# Mutating a minibinder against a Trichoplax CH domain-containing protein

The target is a calponin-homology (CH) domain-containing protein from Trichoplax.

Target sequence: MADIAPGYWLSPPKTYSSRDKRDLGKEMKVLHWISAIIGRSLGDDNAPAKLRDGIALCELINQLQPGSVSSITRSRSSFGKIQNISKFLKAAELYGVNKEDLFLPSTLYDGHHMVEVINAIESLALRVSHML

Starting binder: MSDEEALREVKRVAFRFFRRLARAAKSPEALREVYREFQEAAAEYQKKFADSPVVQARLELYSEGPKALFELLLEYVREEERRRRRRRR

Predicted structure:
């Protein structure tokens, strides 16, 4: 049986803009950085799925500033995952990430505009120098 | 030294390098210097803890993290230099 699904497209859509374009190399580097901070591997690819439940992001900010997220939900529900993402975003803002560099919880949960998600994490990484 | 003590030391050193890399993110030369020092420290820790599979696994994780941060920050600094040139009056 021929597999004509995801690997079949050979070029981006004509209406695709550079701000919507994913940078898979940068996503891999972000996964590696988060993995080192939280002490467990997130692998090399598929950042939308790996970050979708918000757990790794909450662990990340708690390593940078202990106590930033007091409880991390392990629920399989969309509500719990979106709640984790929202807790991370609030903690990142308190840590020093500018509000305009953050994303909406739905951006990550739906896996759309991953450039915005990655840019926010990079902004957080730049602020690591503000740690103790 | 116990594995627990070694893991704490390795983490402390790795987090120091993360902070140093972020602080050096105003100059490609400063970033490269800090990263070179990280590579030297990592090599020393690989020798120091060669007999600990637990510590070796953690050192493998930490070899990717600072490399990734270094590359992200180097790209950031180069992009900022290009933006400054475009905005000059």
């Amino acid at each position: 049986m021929a597999d004509i699904a995801p690997g079949y497209w050979l070029s981006p859509p004509k209406t695709y803009s550079s701000r919507d374009k994913r940078d898979l190399g940068k996503e891999m580097k972000v996964l590696h950085w988060i993995s080192a901070i939280i002490g467990r591997s997130l692998g090399d690819d598929n950042a939308p799925a790996k970050l979708r439940d918000g757990i790794a992001l909450c662990e990340l900010i708690n390593q940078l500033q202990p106590g930033s997220v007091s409880s991390i939900t392990r629920s399989r529900s969309s509500f719990g995952k979106i709640q984790n993402i929202s807790k991370f975003l609030k903690a990142a803002e308190l840590y020093g990430v500018n509000k305009e560099d953050l994303f909406l919880p739905s951006t990550l949960y739906d896996g759309h505009h991953m450039v915005e998600v990655i840019n926010a994490i990079e902004s957080l990484a730049l602020r690591v120098s503000h740690m103790l | 030294m116990s594995d627990e003590e070694a893991l704490r030391e390795v983490k402390r050193v790795a987090f120091r390098f993360f902070r140093r890399l972020a602080r050096a993110a105003k100059s490609p030369e400063a970033l490269r210097e800090v990263y070179r020092e990280f590579q030297e420290a990592a090599a020393e820790y690989q020798k120091k803890f060669a007999d600990s599979p637990v510590v070796q696994a953690r050192l493998e994780l930490y070899s990717e993290g600072p490399k990734a941060l270094f590359e992200l920050l180097l790209e950031y600094v180069r992009e900022e230099e290009r933006r400054r040139r475009r905005r000059r009056r």

Nothing here is measured in the lab: all structures and binding effects are computational predictions.

## Round 1: K11L+L72M

The model estimates that K11L+L72M sharply diminishes binding. In the starting design, K11 on binder helix 1 hydrogen-bonds to target Q63, while L72 on helix 3 nestles among target K26, K29, V30 and E122. Leucine cannot make that hydrogen bond, and methionine may fit L72's niche less well. The variant has no reliable placement, so either could be responsible.

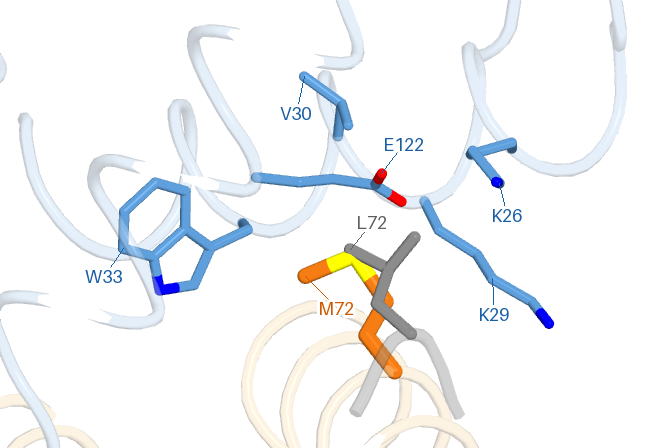
L72M near target K26, K29, V30, W33 and E122, with the old side chain gray, the new one orange and target residues blue. In every panel, a dashed line is a polar contact in that particular model; the text goes by what most predictions agree on, which may be fewer bonds.

## Round 2: R19A+A68G

By the model's reckoning, R19A+A68G binds far more weakly than the current lead, still the starting design. On helix 1, R19 rests against target M131, whereas alanine meets V128, S129 and H130. On helix 3, glycine gives up most of A68's contact with target K29. Glycine also tends to destabilize helices, which could add to the cost.

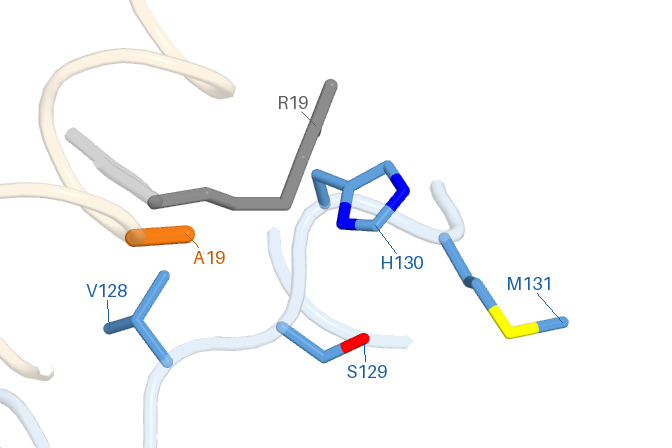
R19A beside target V128, S129, H130 and M131.

## Round 3: F18L+E75P

With F18L+E75P, the complex is predicted to form much less readily. Binder F18 normally covers a hydrophobic patch made of target W33, A36 and I37, and leucine offers less surface. Replacing E75 removes a negative charge near target D23, but proline disrupts helical hydrogen bonding and may distort helix 3. No dependable pose emerges to separate these effects.

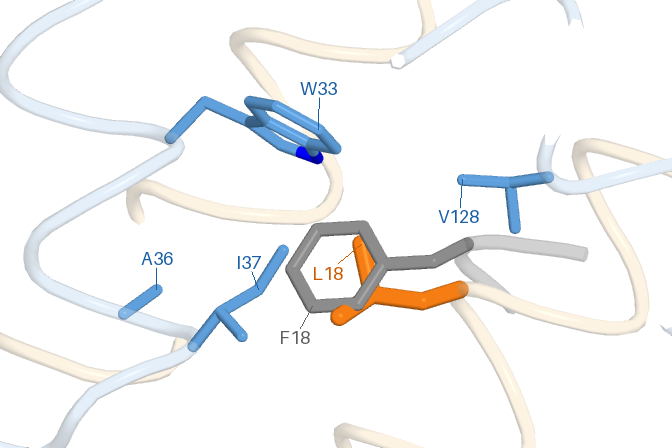
F18L with target W33, A36, I37 and V128.

## Round 4: R58Y+E64L

Predicted affinity for R58Y+E64L falls far below the lead's. Both positions are on helix 3, where R58 grazes target G39 and E64 lies against target H32. Two charged side chains become more hydrophobic ones, but the model cannot place the variant with confidence, and those modest original contacts don't explain the size of the drop.

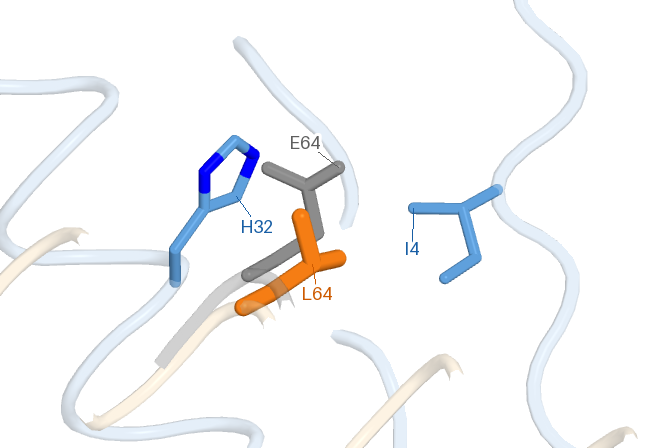
E64L near target I4 and H32.

## Round 5: R19A+Y76R

The model estimates that R19A+Y76R boosts binding, and this variant becomes the current lead. Y76 on helix 3 simply leans on target L126. Arginine keeps that contact while adding a salt bridge to E122 and a hydrogen bond to N119, so its long stem and charged tip both find partners.

A19 trades target M131 for V128 and S129, and binder A22 now reaches L126. Meanwhile, binder L61 loses target R40 and S41, and E64 loses H32. The new polar contacts are a plausible source of the gain, though neither mutation is tested alone. R19A's presence here also makes A68G the likelier problem in round 2.

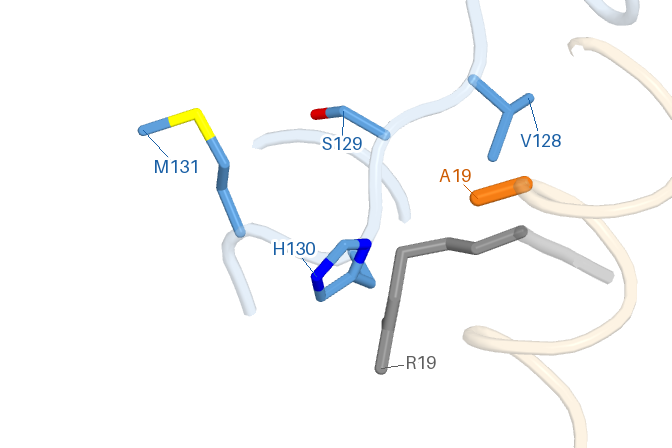
R19A alongside target V128, S129, H130 and M131.

## Round 6: L73Y+E79Q

L73Y+E79Q comes out as a much weaker predicted binder than the new lead. On helix 3, L73 sits against target L126, where a rigid tyrosine ring may be hard to accommodate. E79 only brushes target K26, though glutamine would remove any charge attraction there. Without a trustworthy pose, both explanations remain guesses.

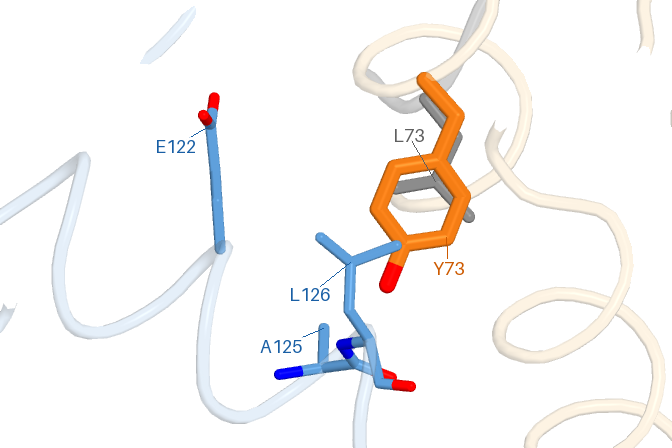
L73Y overlaid on the earlier design's pose, near target E122, A125 and L126.

## Round 7: F15L+R23K

If the binder takes on F15L+R23K, the complex is expected to form less readily. On helix 1, F15 contacts target I37 and Q63, while leucine keeps only I37. Binder R23 skims target H130, but lysine finds no lasting partner. Binder L61 also loses target A36. These small losses may add up, with no clear single cause.

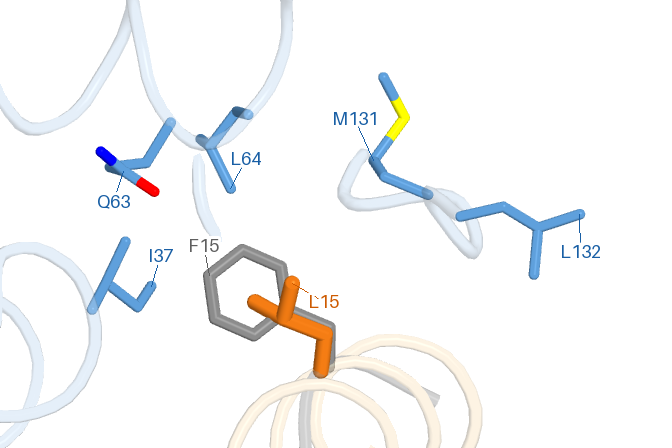
F15L among target I37, Q63, L64, M131 and L132.

## Round 8: Y62M+E71M

For Y62M+E71M, computed affinity is greatly diminished. The two helix 3 methionines keep their predecessors' partners, target A36 for position 62 and K29 for position 71, although binder L61 loses A36. The contacts hardly account for so large a drop. One possibility is that E71's negative charge matters beside the positive K29.

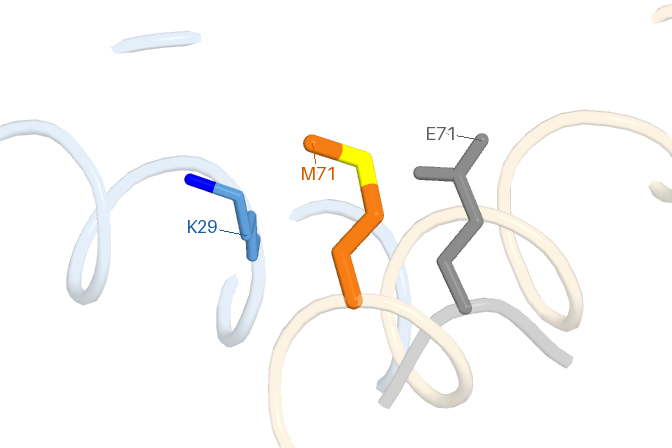
E71M next to target K29.

## Round 9: K11Y+A68D

The model estimates a steep loss of binding for K11Y+A68D, and finds no convincing pose. Tyrosine replaces the flexible lysine that hydrogen-bonds to target Q63. Aspartate beside target K29 might look attractive, but A68 sits close against that residue, and a charged group may fit poorly there. Aspartate is also a poorer helix former than alanine.

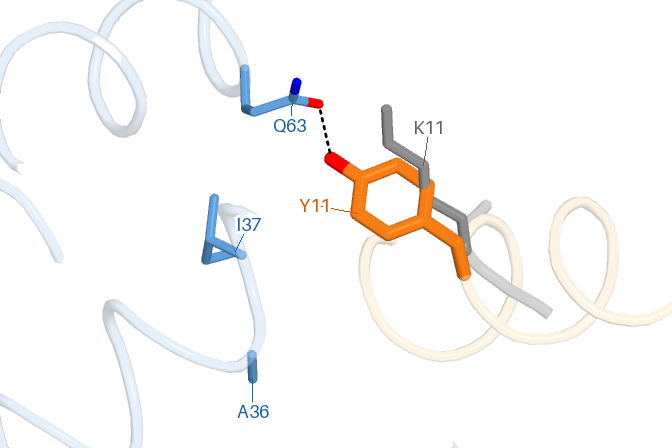
K11Y near target A36, I37 and Q63.

## Round 10: P66Q+L73M

By the model's reckoning, P66Q+L73M is a far stronger binder, and it takes over as the current lead with R19A+Y76R carried along. Position 66 has no persistent target contact before or after. M73 meets target L126 just as leucine does, and binder L61 regains target R40.

So little change in contacts doesn't explain the gain. Removing a proline from helix 3 may steady the helix that supplies much of the interface, and flexible methionine may settle better against L126. Since the mutations arrive together, neither can claim the credit.

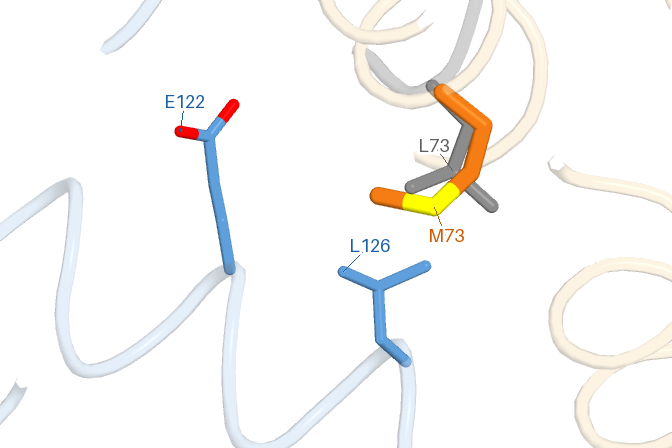
L73M with target E122 and L126.

## Round 11: A22W+Y62W

With A22W+Y62W, the complex is predicted to form less readily than the lead's. A22 on helix 1 touches target L126. Tryptophan extends this to V128 and S129 and hydrogen-bonds to the backbone of A125 and L126. W62 keeps target A36 and adds a hydrogen bond to its backbone.

However, the binder shifts, separating its F15 from target Q63, A19 from V128, and L72 from K26. The bulky rings seem to make their local contacts at the expense of the overall fit.

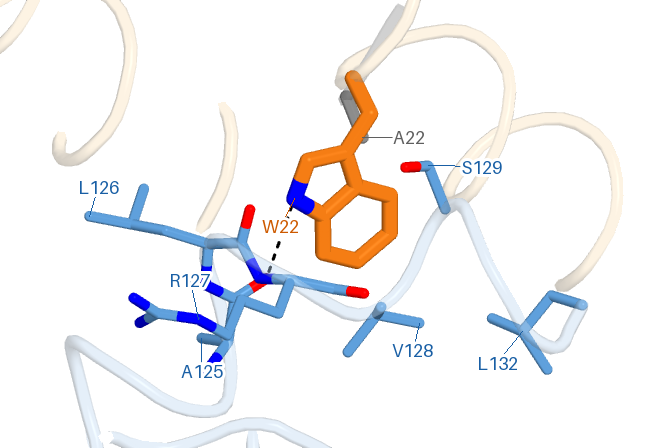
A22W near target A125, L126, R127, V128, S129 and L132, with the old binder overlaid on the new pose.

## Round 12: K11Y+E71R

Predicted affinity for K11Y+E71R is down heavily. Y11 preserves the hydrogen bond to target Q63 and adds contact with L132, though binder F15 loses Q63. In the lead, E71 now forms a salt bridge with target K29. Arginine still touches K29 but replaces attraction with a like charge. That would fit round 8, although K11Y also appears in two poor variants and cannot be cleared.

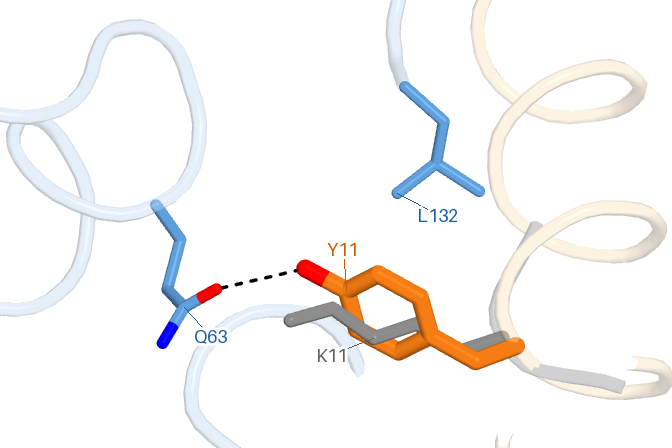
K11Y beside target Q63 and L132.

## Round 13: A19F+L72N

The model estimates that A19F+L72N greatly weakens binding. Where A19 meets target V128 and S129, phenylalanine spreads over V128, H130, M131 and L132. N72 hydrogen-bonds to target E122 but gives up leucine's snug fit among K26, K29, V30 and E122, probably a poor trade. Elsewhere, binder F15, A22 and L61 lose target Q63, L126 and R40 respectively, so the new ring may also disturb the fit.

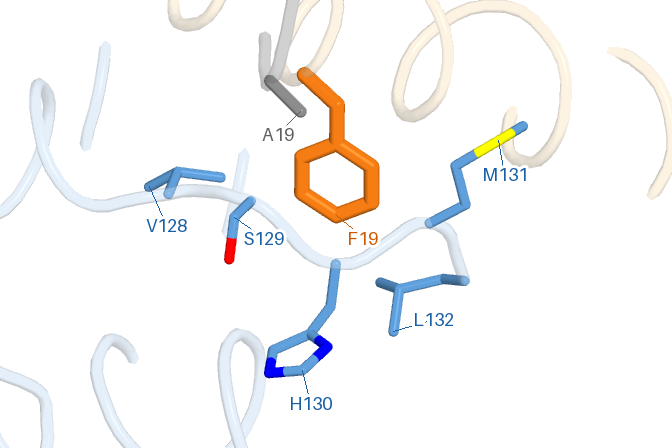
A19F against target V128, S129, H130, M131 and L132.

## Round 14: A19L+G65I

A19L+G65I is modelled as a much weaker binder than the lead, with no settled position on the target. G65 on helix 3 faces target H32, W33 and A36 with only light contact. That may look like space to fill, but branched isoleucine could prevent the helices from approaching closely. Leucine likewise adds bulk where A19 meets target V128 and S129.

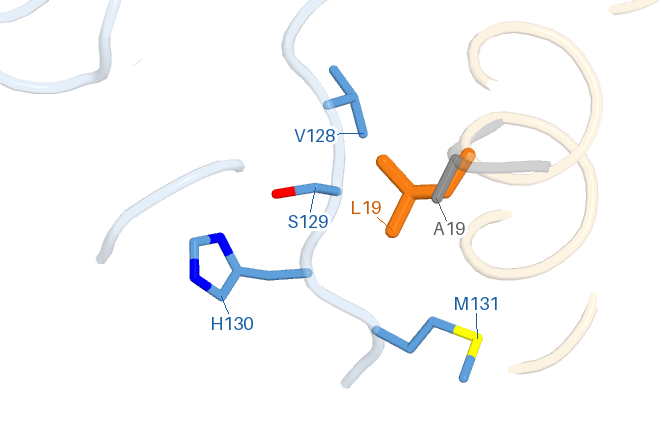
A19L overlaid on the earlier design's pose, near target V128, S129, H130 and M131.

## Round 15: F15S+Y62V

If the binder takes on F15S+Y62V, the complex is expected to form about as readily, so the lead stays. S15 exchanges target I37 and Q63 for M131, and V62 retains only a trace of tyrosine's contact with target A36. Neither aromatic ring appears essential. This cautions against blaming round 7 simply on the missing phenylalanine, and points further toward E71M in round 8.

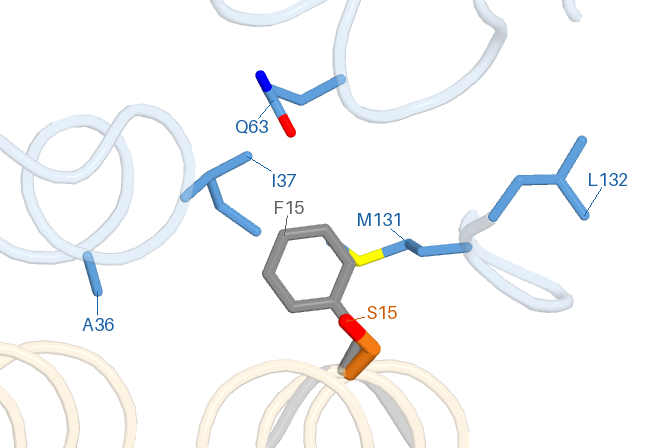
F15S with target A36, I37, Q63, M131 and L132.

## Round 16: Y62F+E79R

For Y62F+E79R, predicted affinity is roughly retained, and the lead is unchanged. F62 rests on target A36 as tyrosine does. R79 replaces the lead's salt bridge to target K26 with a like-charge pairing, while binder R58 gains a hydrogen bond to the backbone of A36. Either the bridge contributes little or other changes offset its loss.

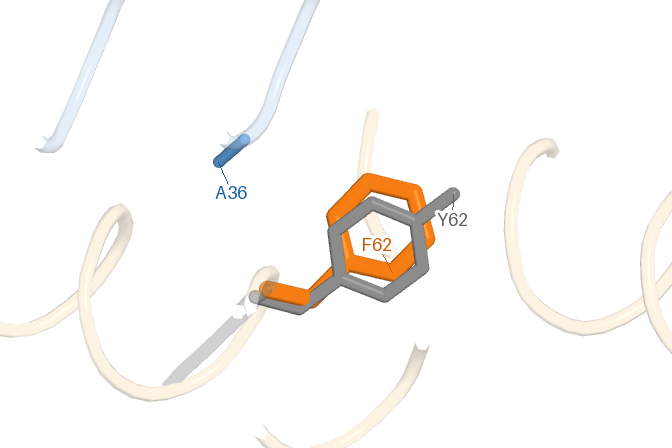
Y62F next to target A36.

## What this target wants from a binder

The best design is the round 10 variant, carrying R19A+P66Q+L73M+Y76R. It is predicted to bind far better than the start, with a confidently modelled interface.

Final binder: MSDEEALREVKRVAFRFFARLARAAKSPEALREVYREFQEAAAEYQKKFADSPVVQARLELYSEGQKALFELMLERVREEERRRRRRRR

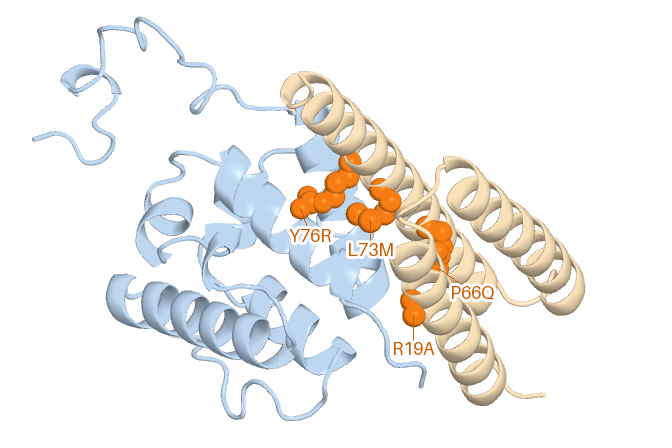
The final complex, with the target pale blue, the binder pale orange and the side chains that differ from the start as orange spheres.

The predictions favor a hydrophobic interface built from helices 1 and 3. Binder F18 and L69 cover target W33, L61 lies along target S35, A36 and the G39 to S41 loop, L72 fills the niche by target V30, and M73 meets target L126. Around these, they favor matched polar partners: binder R76 with target E122, E71 with K29, and K11 with Q63. Binder positions 15, 62 and 79 look more forgiving.

They also favor small residues at binder positions 19, 22 and 65, alanine at 68, and a helix 3 free of proline. The changes to avoid appear to be bulk at those close approaches, a polar residue at 72 or loss of the acid at 71, even when the variant gains a hydrogen bond. Every mutation here comes paired with another, so these preferences are inferences about individual positions.